Target, the DHHA1 domain-containing protein from Candidatus Nanohaloarchaea: MQDEFNEVMDNYENEREIDREKMIIFFELESDFNITSSISTNMSTKTPDWIHLVIQKDEEANISARCQSGRVDLGKLMRKALPEEAVENGAEAGGHAKAAGASMDIEYLDEFKDNFTEIVD

Starting minibinder: MTPEEKGERNVAIIMANLYIDDYVLAVMYYLAARDSGESTQAEVAAHGAAVVATYRASLAYRKEHLLPEDFRHQNRVAPEKLARSLEKYRRAQ

Backbone model:
Amino acid sequence: MQDEFNEVMDNYENEREIDREKMIIFFELESDFNITSSISTNMSTKTPDWIHLVIQKDEEANISARCQSGRVDLGKLMRKALPEEAVENGAEAGGHAKAAGASMDIEYLDEFKDNFTEIVD
Amino acid sequence: MTPEEKGERNVAIIMANLYIDDYVLAVMYYLAARDSGESTQAEVAAHGAAVVATYRASLAYRKEHLLPEDFRHQNRVAPEKLARSLEKYRRAQ
């Protein structure tokens, strides 16, 4: 777990997707460990005003989100960004202003990301 | 398991780890304040209260939302070691 975390962080700068206008960072990974929360937490301490979504991809997309300054309400944003069809097929979101999670079948991830970016101020 | 139950379970696992990470952050801030020589006793005490509060929140969330078989998905690294690693990384940018 710690060795995998370090390896992921070594590649982070090259693999992250950035929306500079809305201050959103998406980082997608595949892993055998549940490390998404640790990654989002670590990144949010460095840039607390940025929204950090760390996405573990498998048959599902499992997303950990953190925005440590609290400039947005992540729990509400994650829920609102879920596509209607994804919710009908078991997608779920929950959390608080500064930290939230979401889960959906992988086929809905791209639409979720577009929706999320659209609704962030 | 229904799709709705699966989604709720996955989110519960994610949130349980985010709560654990809040506790780890609180330990990091407490240790930094305690060791810095620049923090007042009141500031150190406030960080200590945050350690207790975040720990209690993590346990409460797990008790209410996480199935016992999913406890294995929680981060089990020693909190003090993890907090020190996060602090080193944060300072290095």

All structures and binding outcomes below are computed predictions, not measurements.

## Candidate 1

Next to the starting design, which is the initial template, the G7L variant is predicted to bind far worse. Binder Gly7, in helix 1, only grazes target Gly90, Glu92 and Ser103. The leucine variant cannot be placed reliably on the target, so its contacts offer no explanation. The template is unchanged.

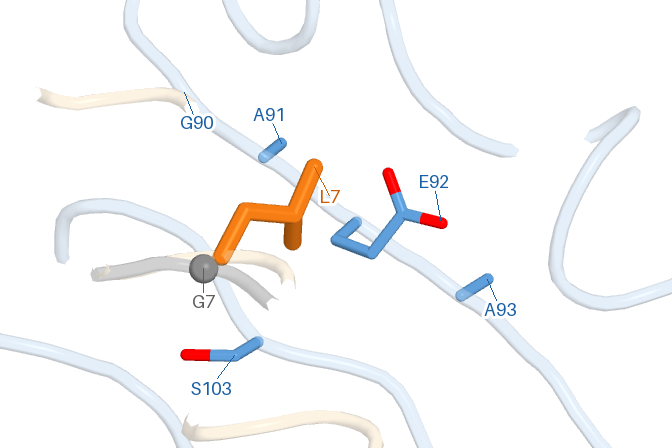
G7L laid onto the template's pose near target Gly90, Glu92 and Ser103, with the old residue gray, the new orange and the target's blue. Throughout, dashed lines are the polar contacts of just the one model drawn; the text goes by what most predictions agree on, which may be fewer bonds.

## Candidate 2

Much weaker binding is computed for D22L with Y89F, and neither is kept. Binder Asp22 (helix 1) forms a salt bridge with target Arg66, while Tyr89 (helix 3) rests against target Met9 and Asn42. The variant has no dependable binding mode. Leucine cannot pair with arginine, a plausible cause, but the tyrosine hydroxyl is also gone.

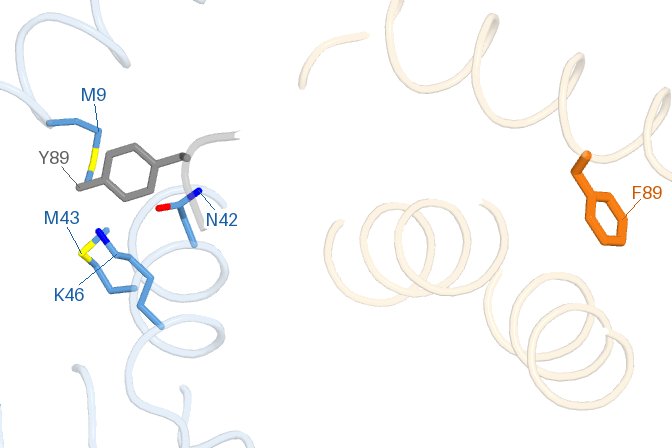
Y89F superposed on the template's pose, beside target Met9, Asn42, Met43 and Lys46.

## Candidate 3

If P3K, E4R and E8R were made, binding would be expected to improve. All lie early in helix 1. Where Pro3 only brushed the target, Lys3 meets target Asn89 and pairs with target Asp105. Arg8 turns an existing contact with target Glu92 into a salt bridge, and position 4 stays peripheral. Positive charge appears to suit this acidic patch, though no substitution is isolated. This candidate becomes the template.

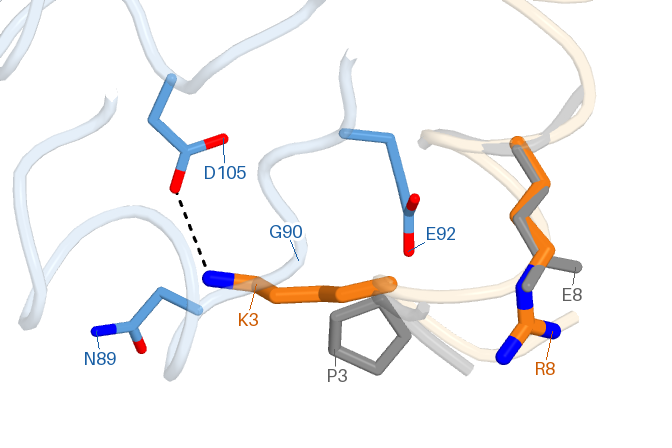
P3K and E8R with target Asn89, Glu92 and Asp105.

## Candidate 4

When R8D and N75S are applied, predicted binding weakens, so the template stands. Asp8 puts a negative charge beside target Glu92, replacing a salt bridge with likely repulsion, and binder Lys3 loses its pairing with target Asp105. In helix 3, Ser75 gives up the asparagine's contact with target Met1. Either substitution may contribute.

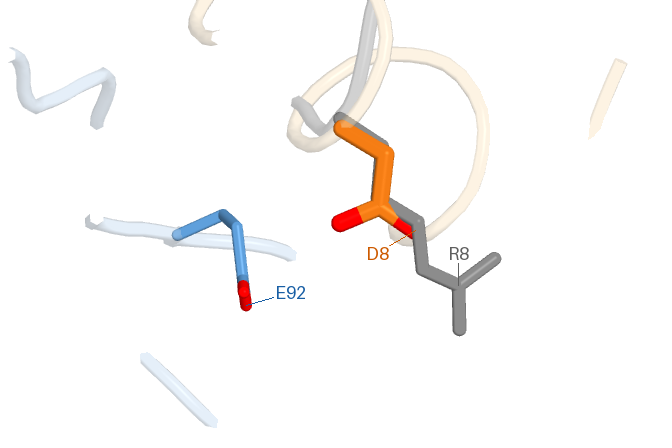
R8D beside target Glu92.

## Candidate 5

Given I14K, L25K and R90V, the model expects greatly diminished binding, and all are discarded. In helix 1, Ile14 nestles against target Phe33, Asn62, Ile63 and Ser64, and Leu25 against target Thr41. Arg90 in helix 3 meets target Thr45. No reliable complex emerges for the variant. Burying a charge at position 14 is a likely, but not isolated, cause.

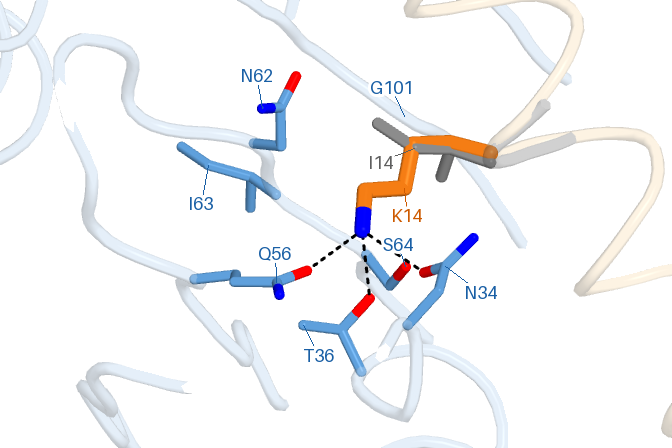
I14K among target Asn62, Ile63 and Ser64.

## Candidate 6

Next to the template, the L18V and Q93I variant is predicted to bind worse and is set aside. In helix 1, Val18 keeps the backbone hydrogen bond to target Arg66 but loses leucine's packing against target Ser37, Ala99 and Ala100, perhaps through shorter reach. At the binder's C terminus, Ile93 drops the glutamine's contact with target Lys46.

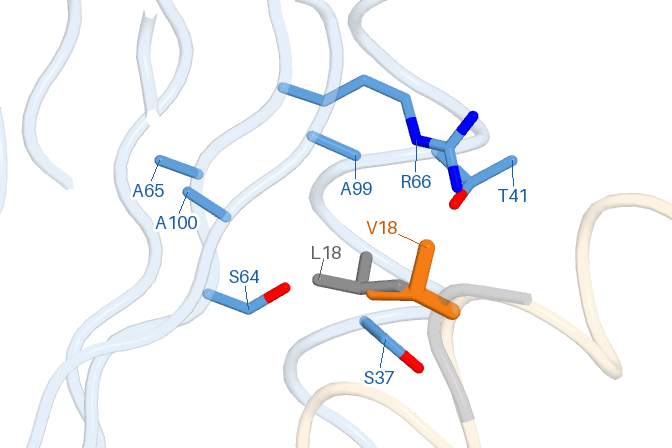
L18V with target Ser37, Arg66, Ala99 and Ala100.

## Candidate 7

Essentially unaltered binding is computed for G7L on the present template, and it is not adopted. Unlike glycine, Leu7 lies against target Glu60, Gly90, Ser103 and Met104, yet this brings no clear benefit. The contrast with candidate 1 suggests that the substitutions from candidate 3 make leucine tolerable here.

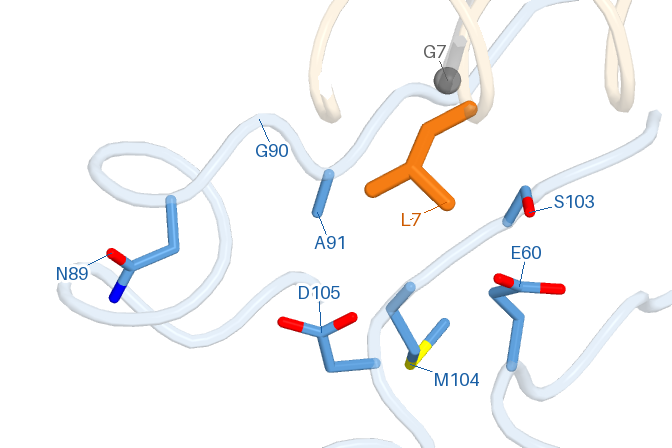
G7L with target Glu60, Gly90, Ser103 and Met104.

## Candidate 8

If M15E, D22S and Y89Q were made, binding would be severely compromised, the model predicts, so none is retained. In helix 1, Glu15 stays against target Gly94 and Gly95 but loses methionine's contact with target Ala100. Ser22 forfeits the salt bridge to target Arg66, and Gln89 leaves the target patch around Met9 and Asn42. Nonpolar and ionic losses probably compound.

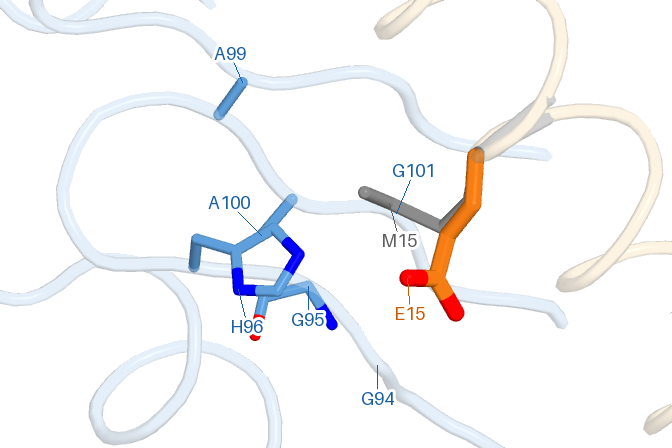
M15E near target Gly94, Gly95 and Ala100.

## Candidate 9

When M15Y, L18V and D21S are applied, modelled binding weakens sharply, and the template stays. Tyr15 gains a hydrogen bond to target Arg79 but leaves target Ala100, while Val18 loses target Ser37 and Arg66. Ser21, also in helix 1, hydrogen-bonds to target Thr41 and Arg66 but lacks the aspartate's bonds to target Ser37 and Ser38. The binder shifts, and the new polar contacts apparently cannot replace the original fit.

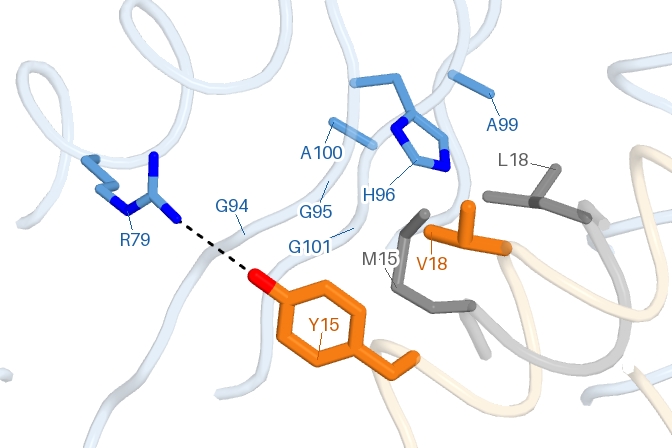
L18V and M15Y with target Arg79, Gly95, Ala99 and Ala100.

## Candidate 10

Given N75S alone, the model expects diminished binding, so Asn75 remains. The shorter serine leaves target Met1 and only skims target Asn34, and binder Tyr19 parts from target His96. Packing gained elsewhere does not seem to compensate. The result for candidate 4 therefore cannot be assigned solely to R8D.

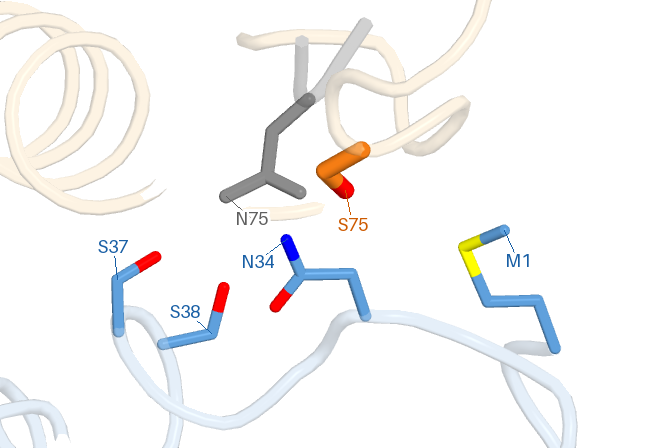
N75S with target Met1 and Asn34.

## Candidate 11

Next to the template, the variant with K6E, V11D and N75A is predicted to bind far worse and is dropped. In helix 1, Lys6 pairs with target Glu60, and Val11 sits against target Glu92, Ala93, Gly101 and Ala102. The variant's placement is uncertain, but both new carboxylates would probably face acidic target residues. N75A also removes the amide side chain that meets target Met1.

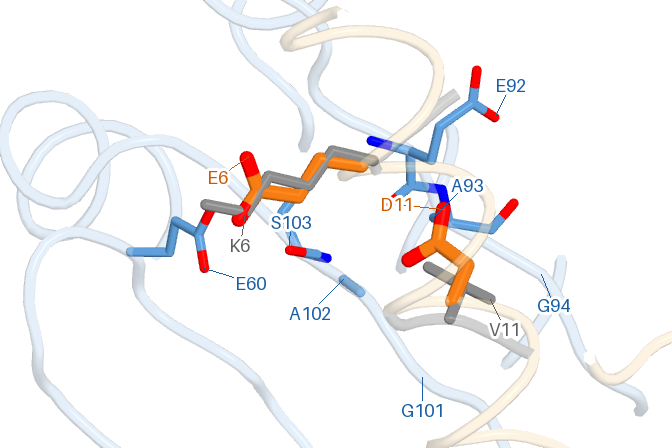
V11D and K6E laid onto the template's pose, near target Glu60, Glu92 and Ala102.

## Candidate 12

Weaker binding is computed for V11N, and valine is retained. Asn11 still touches target Ala93 and Gly101 and hydrogen-bonds to the backbone of target Ala102, but its packing against that residue and target Glu92 is lost. The site appears to reward a compact hydrophobic side chain more than an added hydrogen bond.

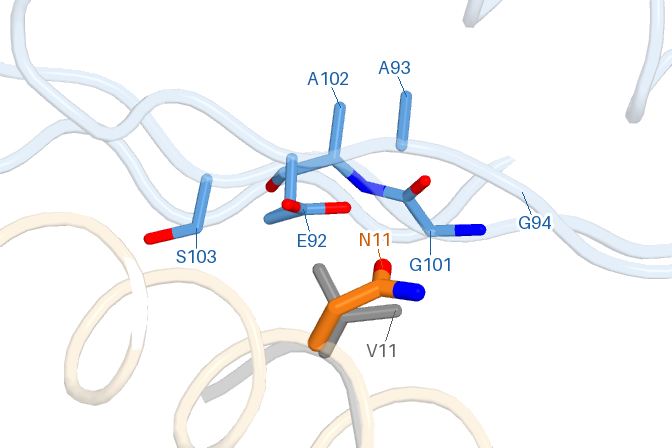
V11N among target Glu92, Ala93, Gly101 and Ala102.

## Candidate 13

If K3M, N10R and L25W were made, binding would be expected to suffer, so the template holds. Met3 cannot keep the salt bridge to target Asp105. In helix 1, Arg10 trades asparagine's hydrogen bonds to target Glu60 and Ser103 for a salt bridge with that glutamate, while binder Lys6 loses its own. Trp25 adds contact with target Asn42, apparently too little to offset the losses.

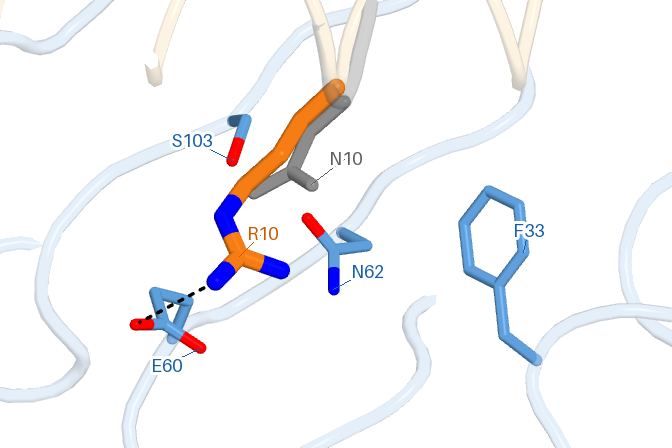
N10R with target Glu60 and Ser103.

## Candidate 14

When N10Y is applied, predicted binding weakens, and Asn10 stays. The tyrosine leans on target Phe33 and Ser103 but makes neither of asparagine's hydrogen bonds to target Glu60 and Ser103. Together with candidate 13, this suggests that a small polar side chain suits position 10 better than a bulky one.

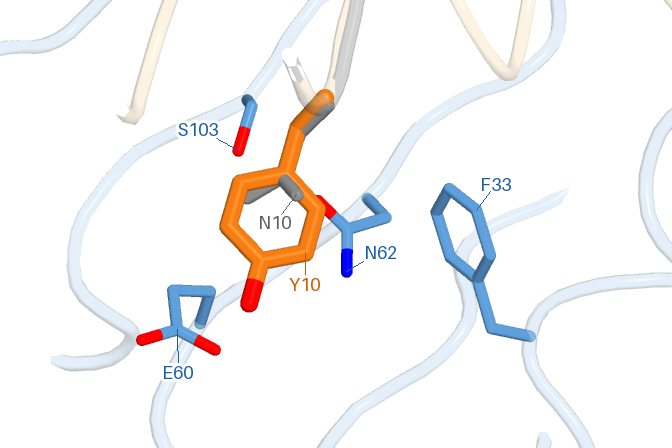
N10Y with target Phe33, Glu60 and Ser103.

## Candidate 15

Given D22W and S85N, the model expects greatly diminished binding, and neither is carried forward. Trp22 lies against target Arg66 without the aspartate's salt bridge. In helix 3, Asn85 turns a glancing contact with target Gln2 into a hydrogen bond. Leucine, serine and tryptophan at position 22 all accompany large predicted losses, which implicates the missing charge, although none is tested alone.

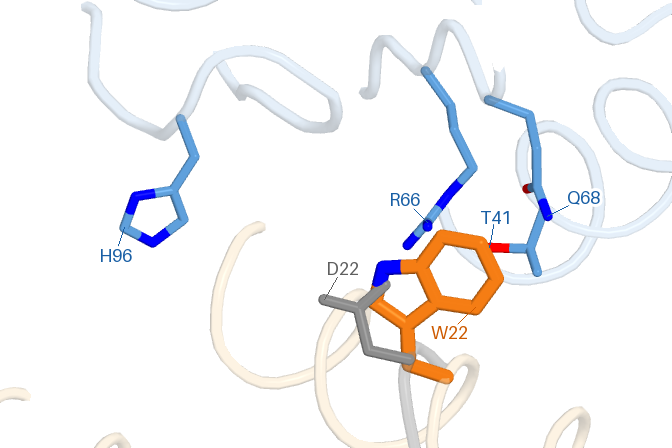
D22W with target Thr41, Arg66, Gln68 and His96.

## Candidate 16

Next to the template, the R72E and A92R variant is predicted to bind better, and it becomes the new template. Neither helix 3 position contacts the target consistently, before or after. Elsewhere, binder Lys81 gains a hydrogen bond to target Ser37, and binder Leu18 shifts its packing from target Ala99 to Arg66. The effect may be indirect, as direct contacts do not explain it.

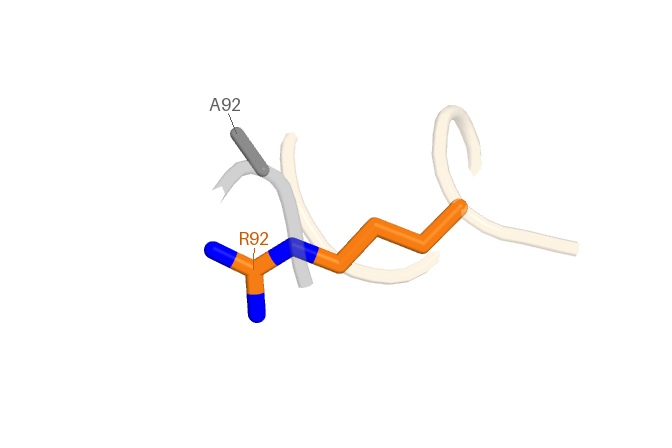
A92R with the old binder laid onto the new pose and no target residue close enough to draw.

## Candidate 17

About the same binding is computed for G7L on this template, so Gly7 remains. Leucine again reaches target Glu60, Gly90, Ser103 and Met104, while binder Asn10 loses its hydrogen bond to target Glu60 and binder Asp21 its packing against target Ser37. The gains and losses may cancel.

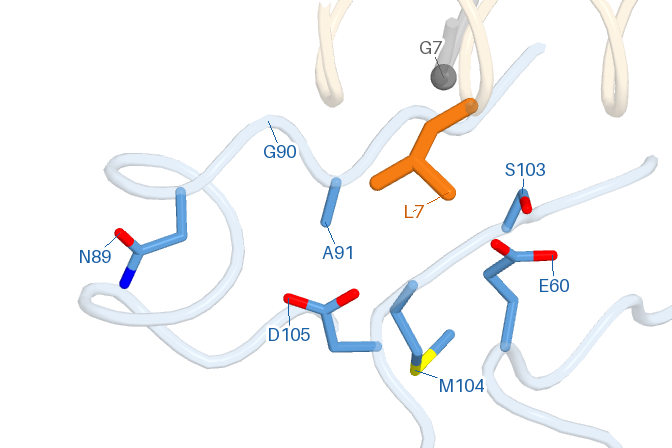
G7L beside target Glu60, Gly90, Ser103 and Met104.

## Candidate 18

If N17Y were made, binding would be expected to improve, and the substitution is kept. Asn17 in helix 1 has only slight contact with target Asn34 and Ser37. Tyr17 settles against target Phe33 and Asn34 and makes a backbone hydrogen bond with target Ser37. The aromatic ring plausibly covers surface that asparagine cannot reach.

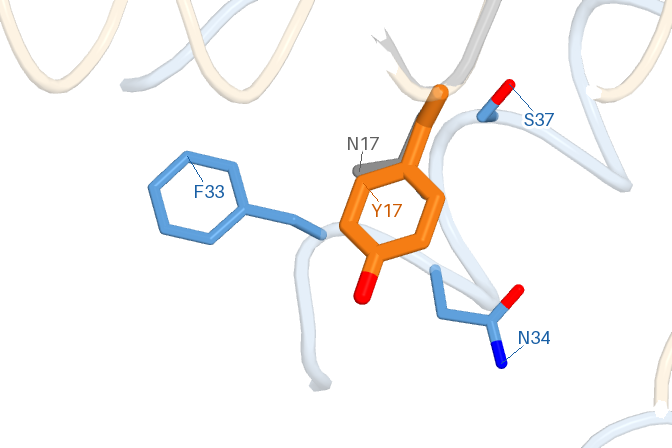
N17Y with target Phe33, Asn34 and Ser37.

## Resulting design

The best design is candidate 18, which carries P3K, E4R, E8R, N17Y, R72E and A92R and is predicted to bind far better than the start.

Its sequence: MTKREKGRRNVAIIMAYLYIDDYVLAVMYYLAARDSGESTQAEVAAHGAAVVATYRASLAYRKEHLLPEDFEHQNRVAPEKLARSLEKYRRRQ

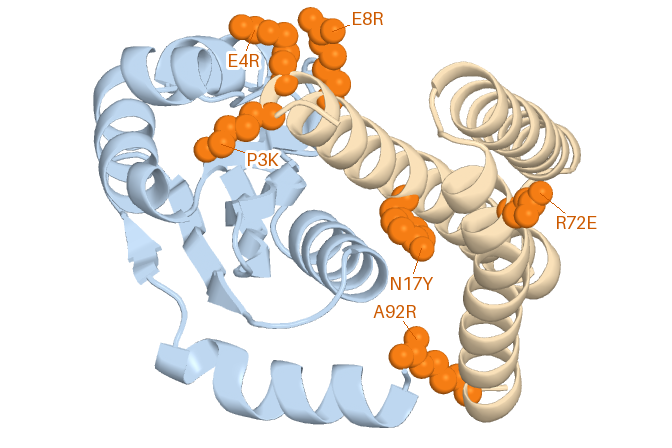
The whole final complex, with the target pale blue, the binder pale orange and the side chains that differ from the start as orange spheres.

The predictions favor an interface carried mainly by binder helix 1. Its first turns suit positive charge: in the final model, Lys3 pairs with target Asp105, Arg4 and Arg8 with target Glu92, and Lys6 with target Glu59 and Glu60. Its middle suits hydrophobic side chains (Val11, Ile14, Met15 and Leu18), with a small hydrogen-bonding residue at position 10 and an aromatic one at position 17, beside target Phe33. Further along, Asp21 hydrogen-bonds to target Ser37 and Ser38, and Asp22 pairs with target Arg66. In helix 3, Asn75 is favored over serine, and Glu72 with Arg92 helps for unclear reasons.

The predictions disfavor acidic residues facing the target's acidic patch, polar or charged residues in the binder's hydrophobic stretch, a shorter side chain at position 18, bulk at position 10 and loss of Asp22. Leucine at position 7 is neutral at best. Only positions 7, 10, 11, 17 and 75 are tested singly, so the other preferences are inferred from combined substitutions.